The target is the beta subunit of prefoldin from Methanoculleus marisnigri, part of a chaperone that holds unfolded proteins. The site considered here comprises its N-terminal segment and helical stretches near both ends of the chain.

Target sequence: MENIPPKVQNQLAMLQQMQQQLQTVVSQKGQYELTIREARRAVEDLADVPEDAAVFMNVGSVMMQKSKEQVLASLNERIETLELRVKSLEKQEKALQGRFEQLSSQIRGALEGKQQPPGPA

The binder is an antibody Fv, with the starting sequence: VH: EVQLVQSGAEVKKPGESLKISCKGSGYSFTVQVFGWVRQMPGKGLEWMGIILPIVEYTRYSPSFQGQVTISADKSITTAYLQWSSLKASDTAMYYCAREDPYDTETYWGQGTLVTVSS VL: DIVMTQTPLSSPVTLGQPASISCRSSQSLVDKDGDTYLSWLQQRPGQPPRLLIYDSKNRESGVPDRFSGSGAGTDFTLKISRVEAEDVGVYYCMQEGHNRMTFGGGTKVEIK

This is the structural model for those sequences.
């Protein structure tokens, strides 16, 4: 009835789910990468700020005065933490891409294997 | 609900290239099988080939292998049929047809008339 | 490759009388799981093809119950119990096995 065998139909549903998961992982990674770029820009801009200048930083919903040294330490710690999260997401992305390609290859093989069933002699 | 909308009629000269489209809609578009079917004037239906976009699988009828290219753009849910060099004998109505792997129904586009003449 | 043979090529029918269209495949269309890859299409004059019957016997949504499909293996039949004026057109059997579509040559149903 279907052009696609039931086993392959289930595998296609799995591929769709993986594709959605990949999109989520890539979106999350992009958001963290944007935040890292913003934080690095702040670190660069602070290089020209005097050591004794008042610097303000958001801590949750509160804006707090901190020293240049405290702000730099906080920004660098945040960058380091987010960079580790990006690397974790990159590993997840590569693993999902690998499973997607492996399952895609299995589906293509199954479709080719059913193209011309041998005729009985 | 799935609807197939094909690109409009084409009038071409021999030797020109052409790419016609079939846009689908709906939830499962990338897992659907899209087929192209030729109907020459006053003749029956001829299967040209298929594509399953999610795995980039194509299969051509032996009569059309190397004569046309079937492709898809998953991001806009569109299948394509393409000639690099049209012949007068390519004058025909071209239908796209779609089958959902979870559904036994086959849906047909409205057809694209291609006329190739000098 | 699977060859689909339809008979008759033309079926002139008196309004209200039955019509019967035969389709024979060169290979069995029933797979290991019992699924049958045989469909019937209707093409009214100037219109694209329309699915009537799938899986050899199941009517598509909106298809009148005067259309029925039967058969198994290699021999299939489409019947119209009482032909109406709107049934004029060409009918095709189609197989969809292994990501291929193969069509019968068509049967023209017309009112005599």
């Amino acid at each position: 009835m279907e052009n696609i065998p039931p086993k392959v139909q289930n595998q296609l549903a799995m591929l769709q789910q993986m594709q959605q998961q990949l999109q989520t992982v890539v979106s999350q990674k992009g958001q963290y990468e944007l935040t890292i770029r913003e934080a690095r820009r702040a670190v660069e801009d602070l290089a020209d700020v005097p050591e004794d200048a008042a610097v303000f930083m958001n801590v949750g919903s509160v804006m707090m005065q901190k020293s240049k040294e405290q702000v730099l330490a906080s920004l660098n710690e945040r960058i380091e933490t987010l960079e580790l999260r990006v690397k974790s997401l990159e590993k997840q992305e590569k693993a999902l891409q690998g499973r997607f390609e492996q399952l895609s290859s299995q589906i293509r093989g199954a479709l080719e294997g059913k193209q011309q069933p041998p005729g009985p002699a | 609900e799935v609807q197939l909308v094909q690109s409009g009629a084409e009038v071409k000269k021999p030797g020109e290239s052409l790419k016609i489209s079939c846009k689908g809609s709906g939830y499962s578009f990338t897992v659907q099988v899209f087929g192209w079917v030729r109907q020459m004037p006053g003749k029956g239906l001829e299967w040209m080939g298929i594509i399953l976009p999610i795995v980039e699988y194509t299969r051509y009828s032996p009569s059309f292998q190397g004569q046309v290219t079937i492709s898809a753009d998953k991001s806009i849910t569109t299948a394509y049929l393409q000639w690099s060099s049209l012949k007068a004998s390519d004058t025909a109505m071209y239908y796209c047809a779609r089958e959902d792997p979870y559904d036994t129904e086959t849906y047909w586009g409205q057809g694209t008339l291609v006329t190739v003449s000098s | 490759d699977i060859v689909m043979t339809q008979t008759p090529l033309s079926s002139p029918v008196t309004l209200g009388q039955p019509a019967s269209i035969s389709c024979r495949s060169s290979q069995s269309l029933v797979d290991k799981d019992g699924d049958t890859y045989l469909s019937w299409l209707q093409q009214r004059p100037g219109q694209p093809p329309r699915l009537l019957i799938y899986d050899s016997k199941n009517r598509e949504s909106g298809v009148p119950d005067r259309f029925s499909g039967s058969g198994a293996g290699t021999d299939f039949t489409l019947k119209i119990s009482r032909v109406e004026a709107e049934d004029v057109g060409v009918y095709y059997c189609m197989q969809e096995g292994h990501n291929r579509m193969t069509f019968g040559g068509g049967t023209k149903v017309e009112i005599k």

Residues are numbered sequentially along each chain, and the parent sequence is the best design at each point. All structures and outcomes come from computational prediction, and none has been measured.

The first variant changes heavy-chain Ile54 to Leu and light-chain Tyr37 to Arg, and computed binding stays about level. Neither it nor the starting design can be placed reliably on the target, so there are no contacts to interpret. The parent sequence stands.

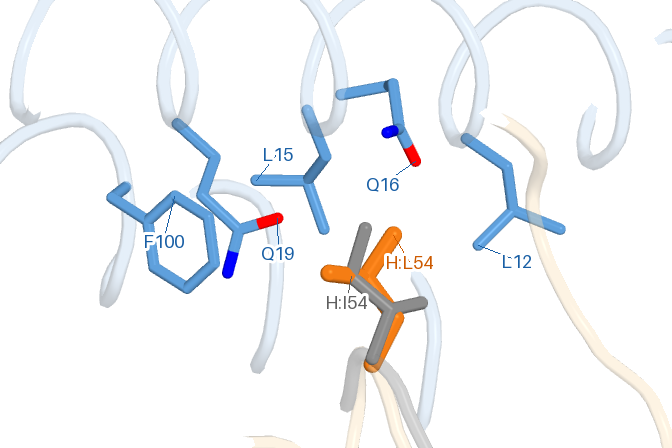
Heavy-chain Ile54 to Leu, with the old side chain gray, the new one orange, and target Leu12, Leu15, Gln16, Gln19 and Phe100 blue. Here and below, any dashes link polar atoms that lie close in one sampled model; the text goes by what most predictions agree on, which may be fewer bonds.

With heavy-chain Tyr102 to Arg and light-chain Asn99 to Lys, computed binding goes up. A defined pose emerges, in which the arginine in CDR-H3 rests against target Gln9 and the lysine in CDR-L3 grazes target Leu111 and Glu112. Long, flexible side chains may suit these partly polar surfaces, although their contributions cannot be separated. Both enter the parent sequence.

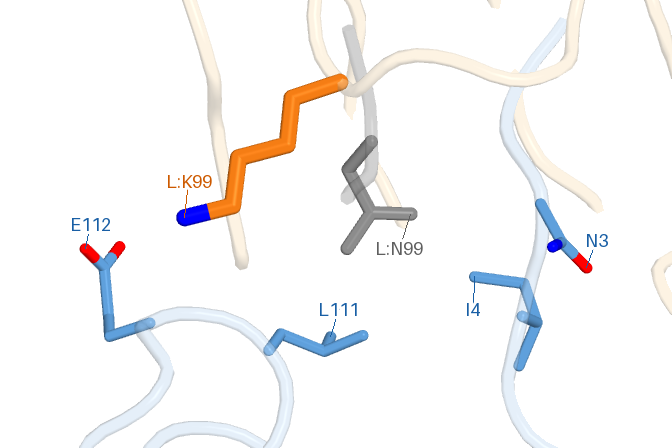
Light-chain Asn99 to Lys, with target Asn3, Ile4, Leu111 and Glu112.

Changing heavy-chain Thr30 to Ile and light-chain Tyr37 to Asp is predicted to be harmless, and neither is retained. The isoleucine meets target Gln19 more fully than threonine does, while the aspartate keeps the contact with target Asn3 but brings a like charge near target Glu2. The pose shifts and heavy-chain Arg59 loses its salt bridge to that glutamate, so gains and losses may cancel.

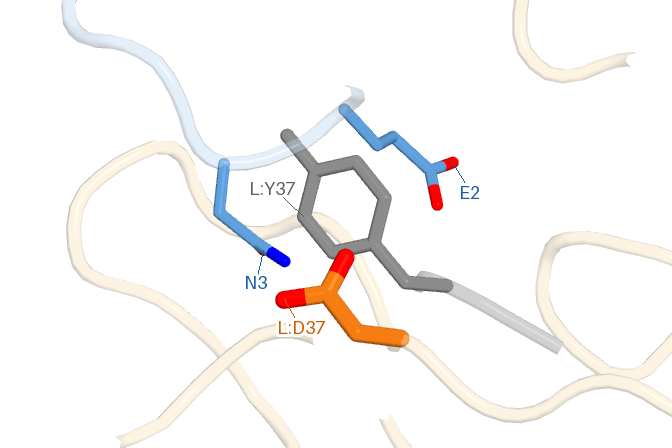
Light-chain Tyr37 to Asp, beside target Glu2 and Asn3.

The variant with heavy-chain Tyr27 to Thr and Tyr57 to Phe comes out slightly ahead in the prediction and becomes the parent sequence. The threonine backbone hydrogen-bonds to target Gln16, which the tyrosine only brushes. The phenylalanine gives up a hydrogen bond to the backbone of target Leu111 but still lies against Leu111 and Glu112, suggesting that the hydroxyl is dispensable.

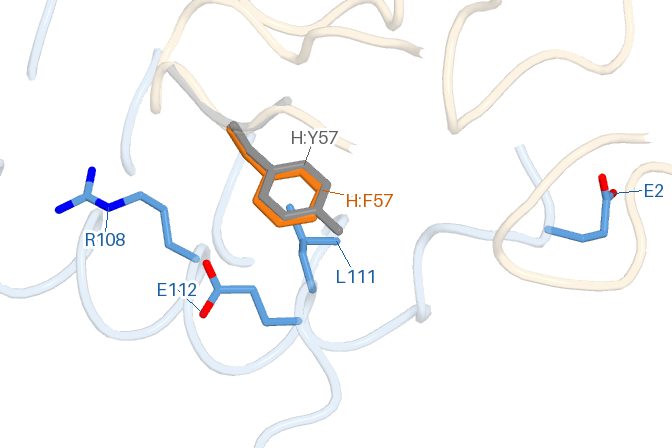
Heavy-chain Tyr57 to Phe, with target Glu2, Arg108, Leu111 and Glu112.

Heavy-chain Glu99 to Thr makes little difference to the calculation and is set aside. Threonine still touches target Met1 but lacks glutamate's hydrogen bond to its backbone. Closer contact between heavy-chain Arg102 and target Gln9 may compensate.

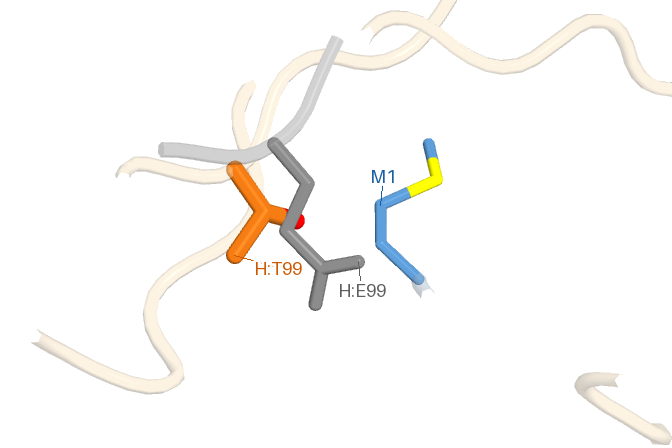
Heavy-chain Glu99 to Thr, beside target Met1.

Computed binding holds steady when heavy-chain Arg102 is changed to Phe. In the current parent sequence the arginine only skims target Gln9, Ala13 and Gln16, whereas the ring settles against Gln9, Leu12 and Ala13. The added nonpolar contact may be offset by loss of the bond between heavy-chain Thr27 and target Gln16. Arginine stays.

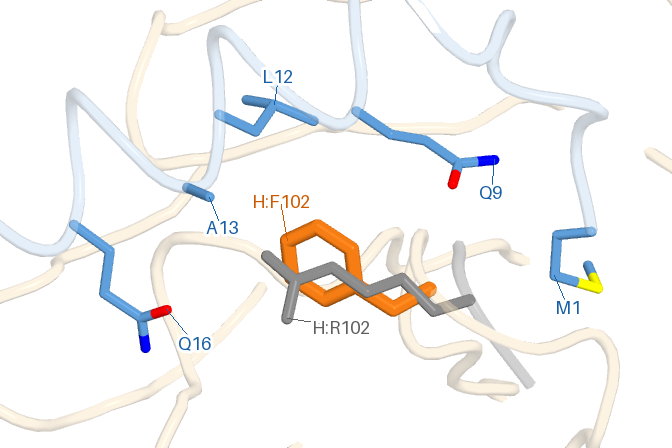
Heavy-chain Arg102 to Phe, with target Gln9, Leu12, Ala13 and Gln16.

Heavy-chain Phe57 to Ile, together with light-chain Lys99 to His, is strongly disfavored by the calculation and is discarded. No reliable pose remains. In the parent sequence the phenylalanine covers target Leu111 and Glu112, while the lysine has no persistent contact. Loss of the broad ring is therefore the likelier cause, though it is not tested alone.

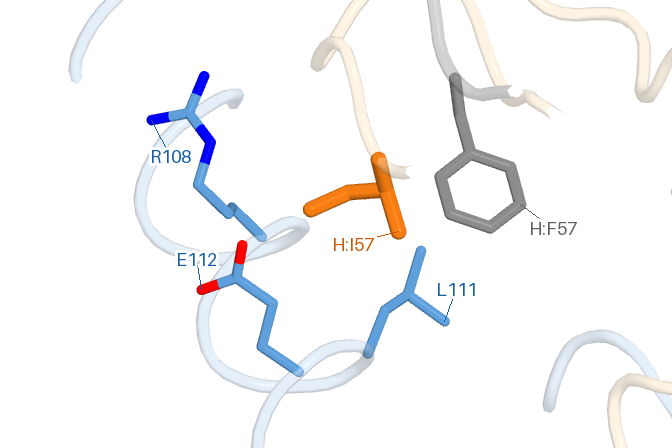
Heavy-chain Phe57 to Ile, with target Arg108, Leu111 and Glu112.

Heavy-chain Pro101 to Gln is neutral in the prediction, and proline is kept. Both residues touch target Ile4, but the variant lacks proline's backbone hydrogen bond to target Gln9, as well as bonds elsewhere to target Met1 and Gln16. Heavy-chain Arg59 gains contact with target Gln115, which does not clearly explain why these losses are tolerated.

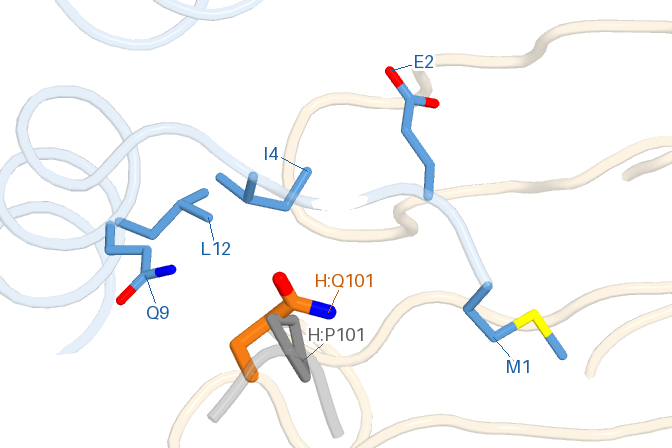
Heavy-chain Pro101 to Gln, with target Met1, Ile4, Gln9 and Leu12.

When heavy-chain Phe57 to Asn is paired with heavy-chain Glu99 to Ile, computed binding goes down sharply, and neither is kept. The antibody again has no dependable placement. Asparagine cannot reproduce the ring's broad surface against target Leu111 and Glu112, and an isoleucine side chain cannot hydrogen-bond to target Met1. Either could matter, but this result and the earlier one both fit a preference for an aromatic residue at heavy-chain position 57.

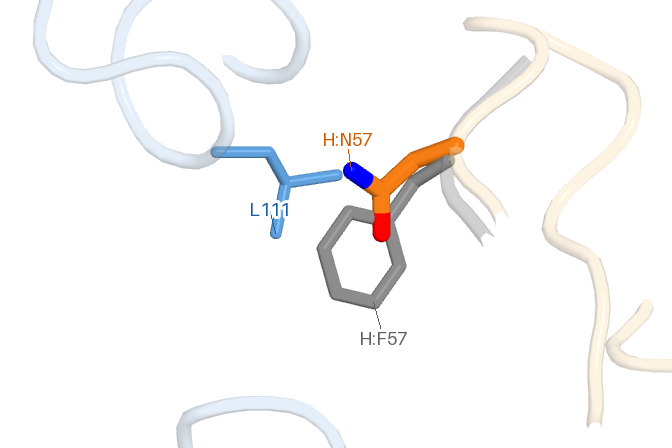
Heavy-chain Phe57 to Asn near target Leu111, with the old binder overlaid on the new pose.

Heavy-chain Glu99 to Gln is predicted to be helpful and joins the parent sequence. Glutamine preserves the packing and backbone hydrogen bond at target Met1 and adds a bond to the backbone of target Glu2. Its amide can donate as well as accept hydrogen bonds, and it carries no charge to repel that glutamate. Since uncharged threonine brings no gain, reach and bonding geometry probably matter beyond charge removal.

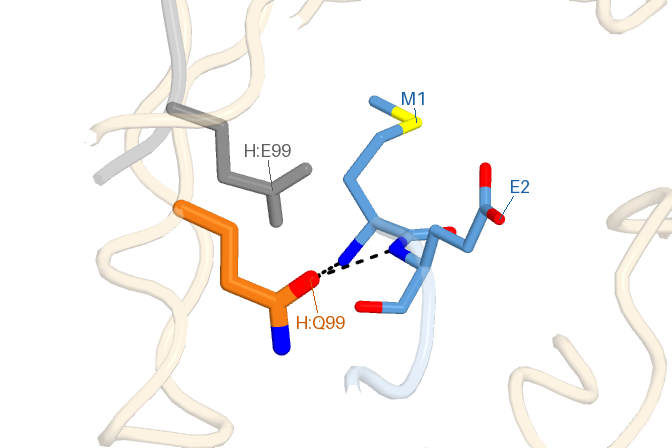
Heavy-chain Glu99 to Gln, beside target Met1 and Glu2.

A variant combining heavy-chain Val55 to Ile and light-chain Gly97 to Val roughly ties with the parent sequence in the prediction and is not adopted. Isoleucine repeats valine's contacts with target Ser104, Ile107 and Arg108, and the light-chain position has no lasting contact in either form. As the pose shifts, new contacts with target Gln16 and Gln115 may balance losses that include the salt bridge to target Glu2.

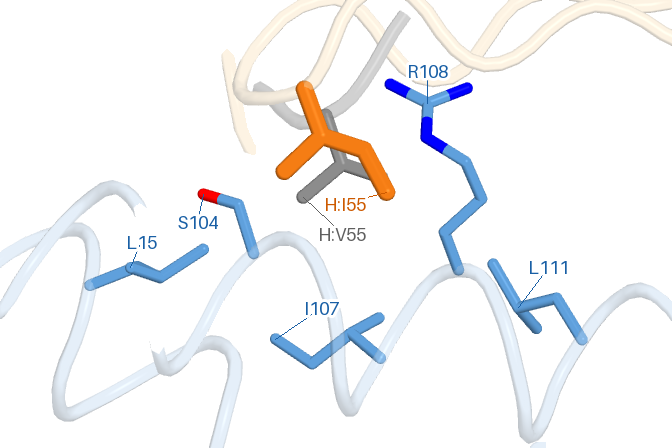
Heavy-chain Val55 to Ile, with target Ser104, Ile107 and Arg108.

Heavy-chain Gly35 to Phe with light-chain Gln27 to Val comes out behind in the prediction and is dropped. The glycine lies just within reach of target Met1, but neither new side chain engages the target consistently. The pose moves, separating heavy-chain Val33 from target Ile4 and breaking the salt bridge to target Glu2. A bulky ring in place of glycine may disturb the neighboring loops.

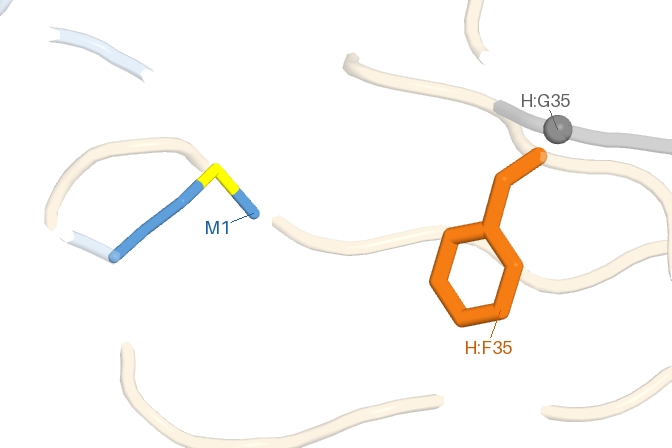
Heavy-chain Gly35 to Phe, with target Met1.

Pairing heavy-chain Val55 to Ile with light-chain Glu96 to Ser leaves computed binding essentially unchanged, so the parent sequence remains. Isoleucine again matches valine's contacts. Serine loses glutamate's hydrogen bond to the backbone of target Met1 but keeps the main-chain bond with target Asn3, which needs no particular side chain. A new bond from light-chain Tyr37 to that asparagine may help offset the loss.

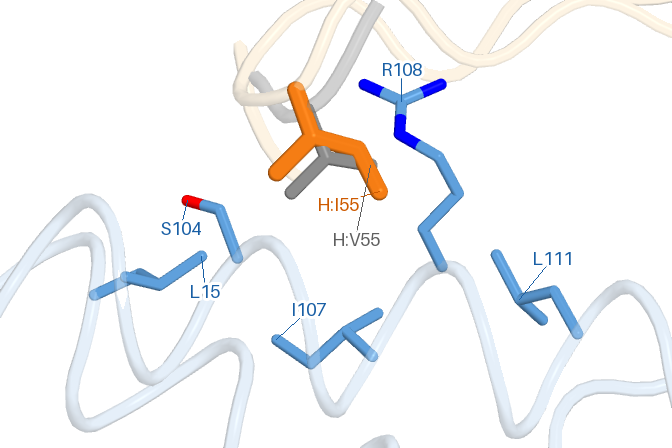
Heavy-chain Val55 to Ile, among target Leu15, Ser104, Ile107, Arg108 and Leu111.

Heavy-chain Val55 to Tyr and light-chain Gln27 to Phe are together predicted to be harmful and are not carried forward. Tyrosine hydrogen-bonds to target Ser104 and contacts Ile107, Arg108 and Leu111, but in a different pose that lacks valine's backbone bond to Arg108. The light-chain position still makes no stable contact, so a plausible reading is that tyrosine is too large for the original fit.

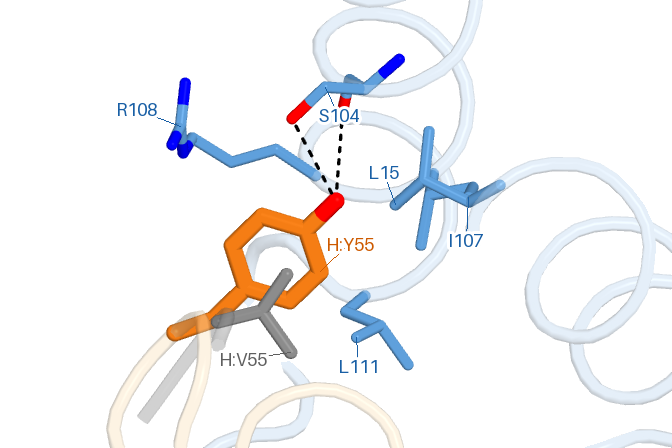
Heavy-chain Val55 to Tyr near target Ser104, Ile107, Arg108 and Leu111, with the old binder overlaid on the new pose.

The combination of heavy-chain Val33 to Ile and Leu52 to Tyr is favored by the calculation and is retained. The longer isoleucine reaches target Met1 as well as Ile4. Where leucine touches only target Leu12, tyrosine spans Glu2, Ile4, Leu12 and Leu111 and hydrogen-bonds to Glu2. Together they appear to fill the space between the N-terminal segment and the helices, outweighing the contacts that heavy-chain Pro101 loses with target Ile4 and Gln9.

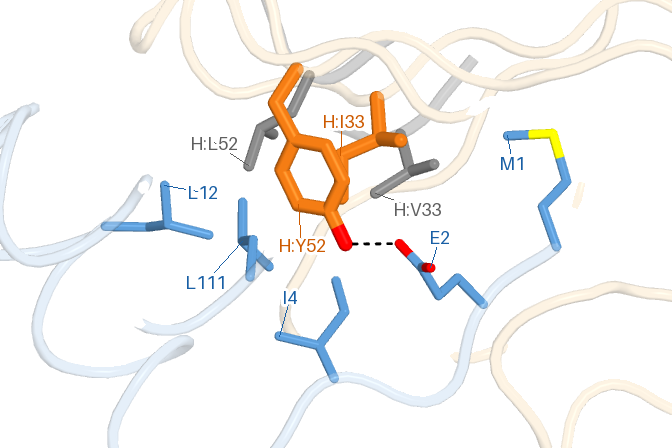
Heavy-chain Leu52 to Tyr and Val33 to Ile, with target Met1, Glu2, Ile4, Leu12 and Leu111.

This variant is the best overall, far ahead of the start in predicted binding, although its modelled interface is only moderately certain. It carries heavy-chain Thr27, Ile33, Tyr52, Phe57, Gln99 and Arg102, and light-chain Lys99.

Final sequence: VH: EVQLVQSGAEVKKPGESLKISCKGSGTSFTVQIFGWVRQMPGKGLEWMGIIYPIVEFTRYSPSFQGQVTISADKSITTAYLQWSSLKASDTAMYYCARQDPRDTETYWGQGTLVTVSS VL: DIVMTQTPLSSPVTLGQPASISCRSSQSLVDKDGDTYLSWLQQRPGQPPRLLIYDSKNRESGVPDRFSGSGAGTDFTLKISRVEAEDVGVYYCMQEGHKRMTFGGGTKVEIK

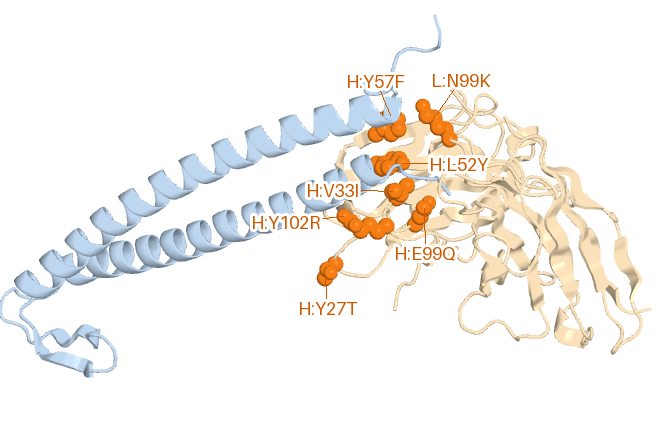
The final complex, with the target pale blue, the binder pale orange and side chains that differ from the start as orange spheres.

The predictions favor a binder that encloses the target's N-terminal segment while covering the adjacent helices. Heavy-chain Ile33 and Ile50 and light-chain Met101 supply nonpolar surface around target Met1. A neutral amide at heavy-chain position 99 bonds to the segment's backbone, as does light-chain Glu96, while heavy-chain Tyr52 and Arg59 offer target Glu2 a hydrogen bond and a positive charge. Along the helices, the favored design places heavy-chain Ile54 against target Leu15 and Phe100, a compact branched residue at heavy-chain position 55 against target Ile107 and Arg108, and an aromatic ring at heavy-chain position 57 against target Leu111. Although the evidence comes from paired substitutions, the predictions argue against removing that ring or introducing large aromatic side chains at heavy-chain positions 35 and 55.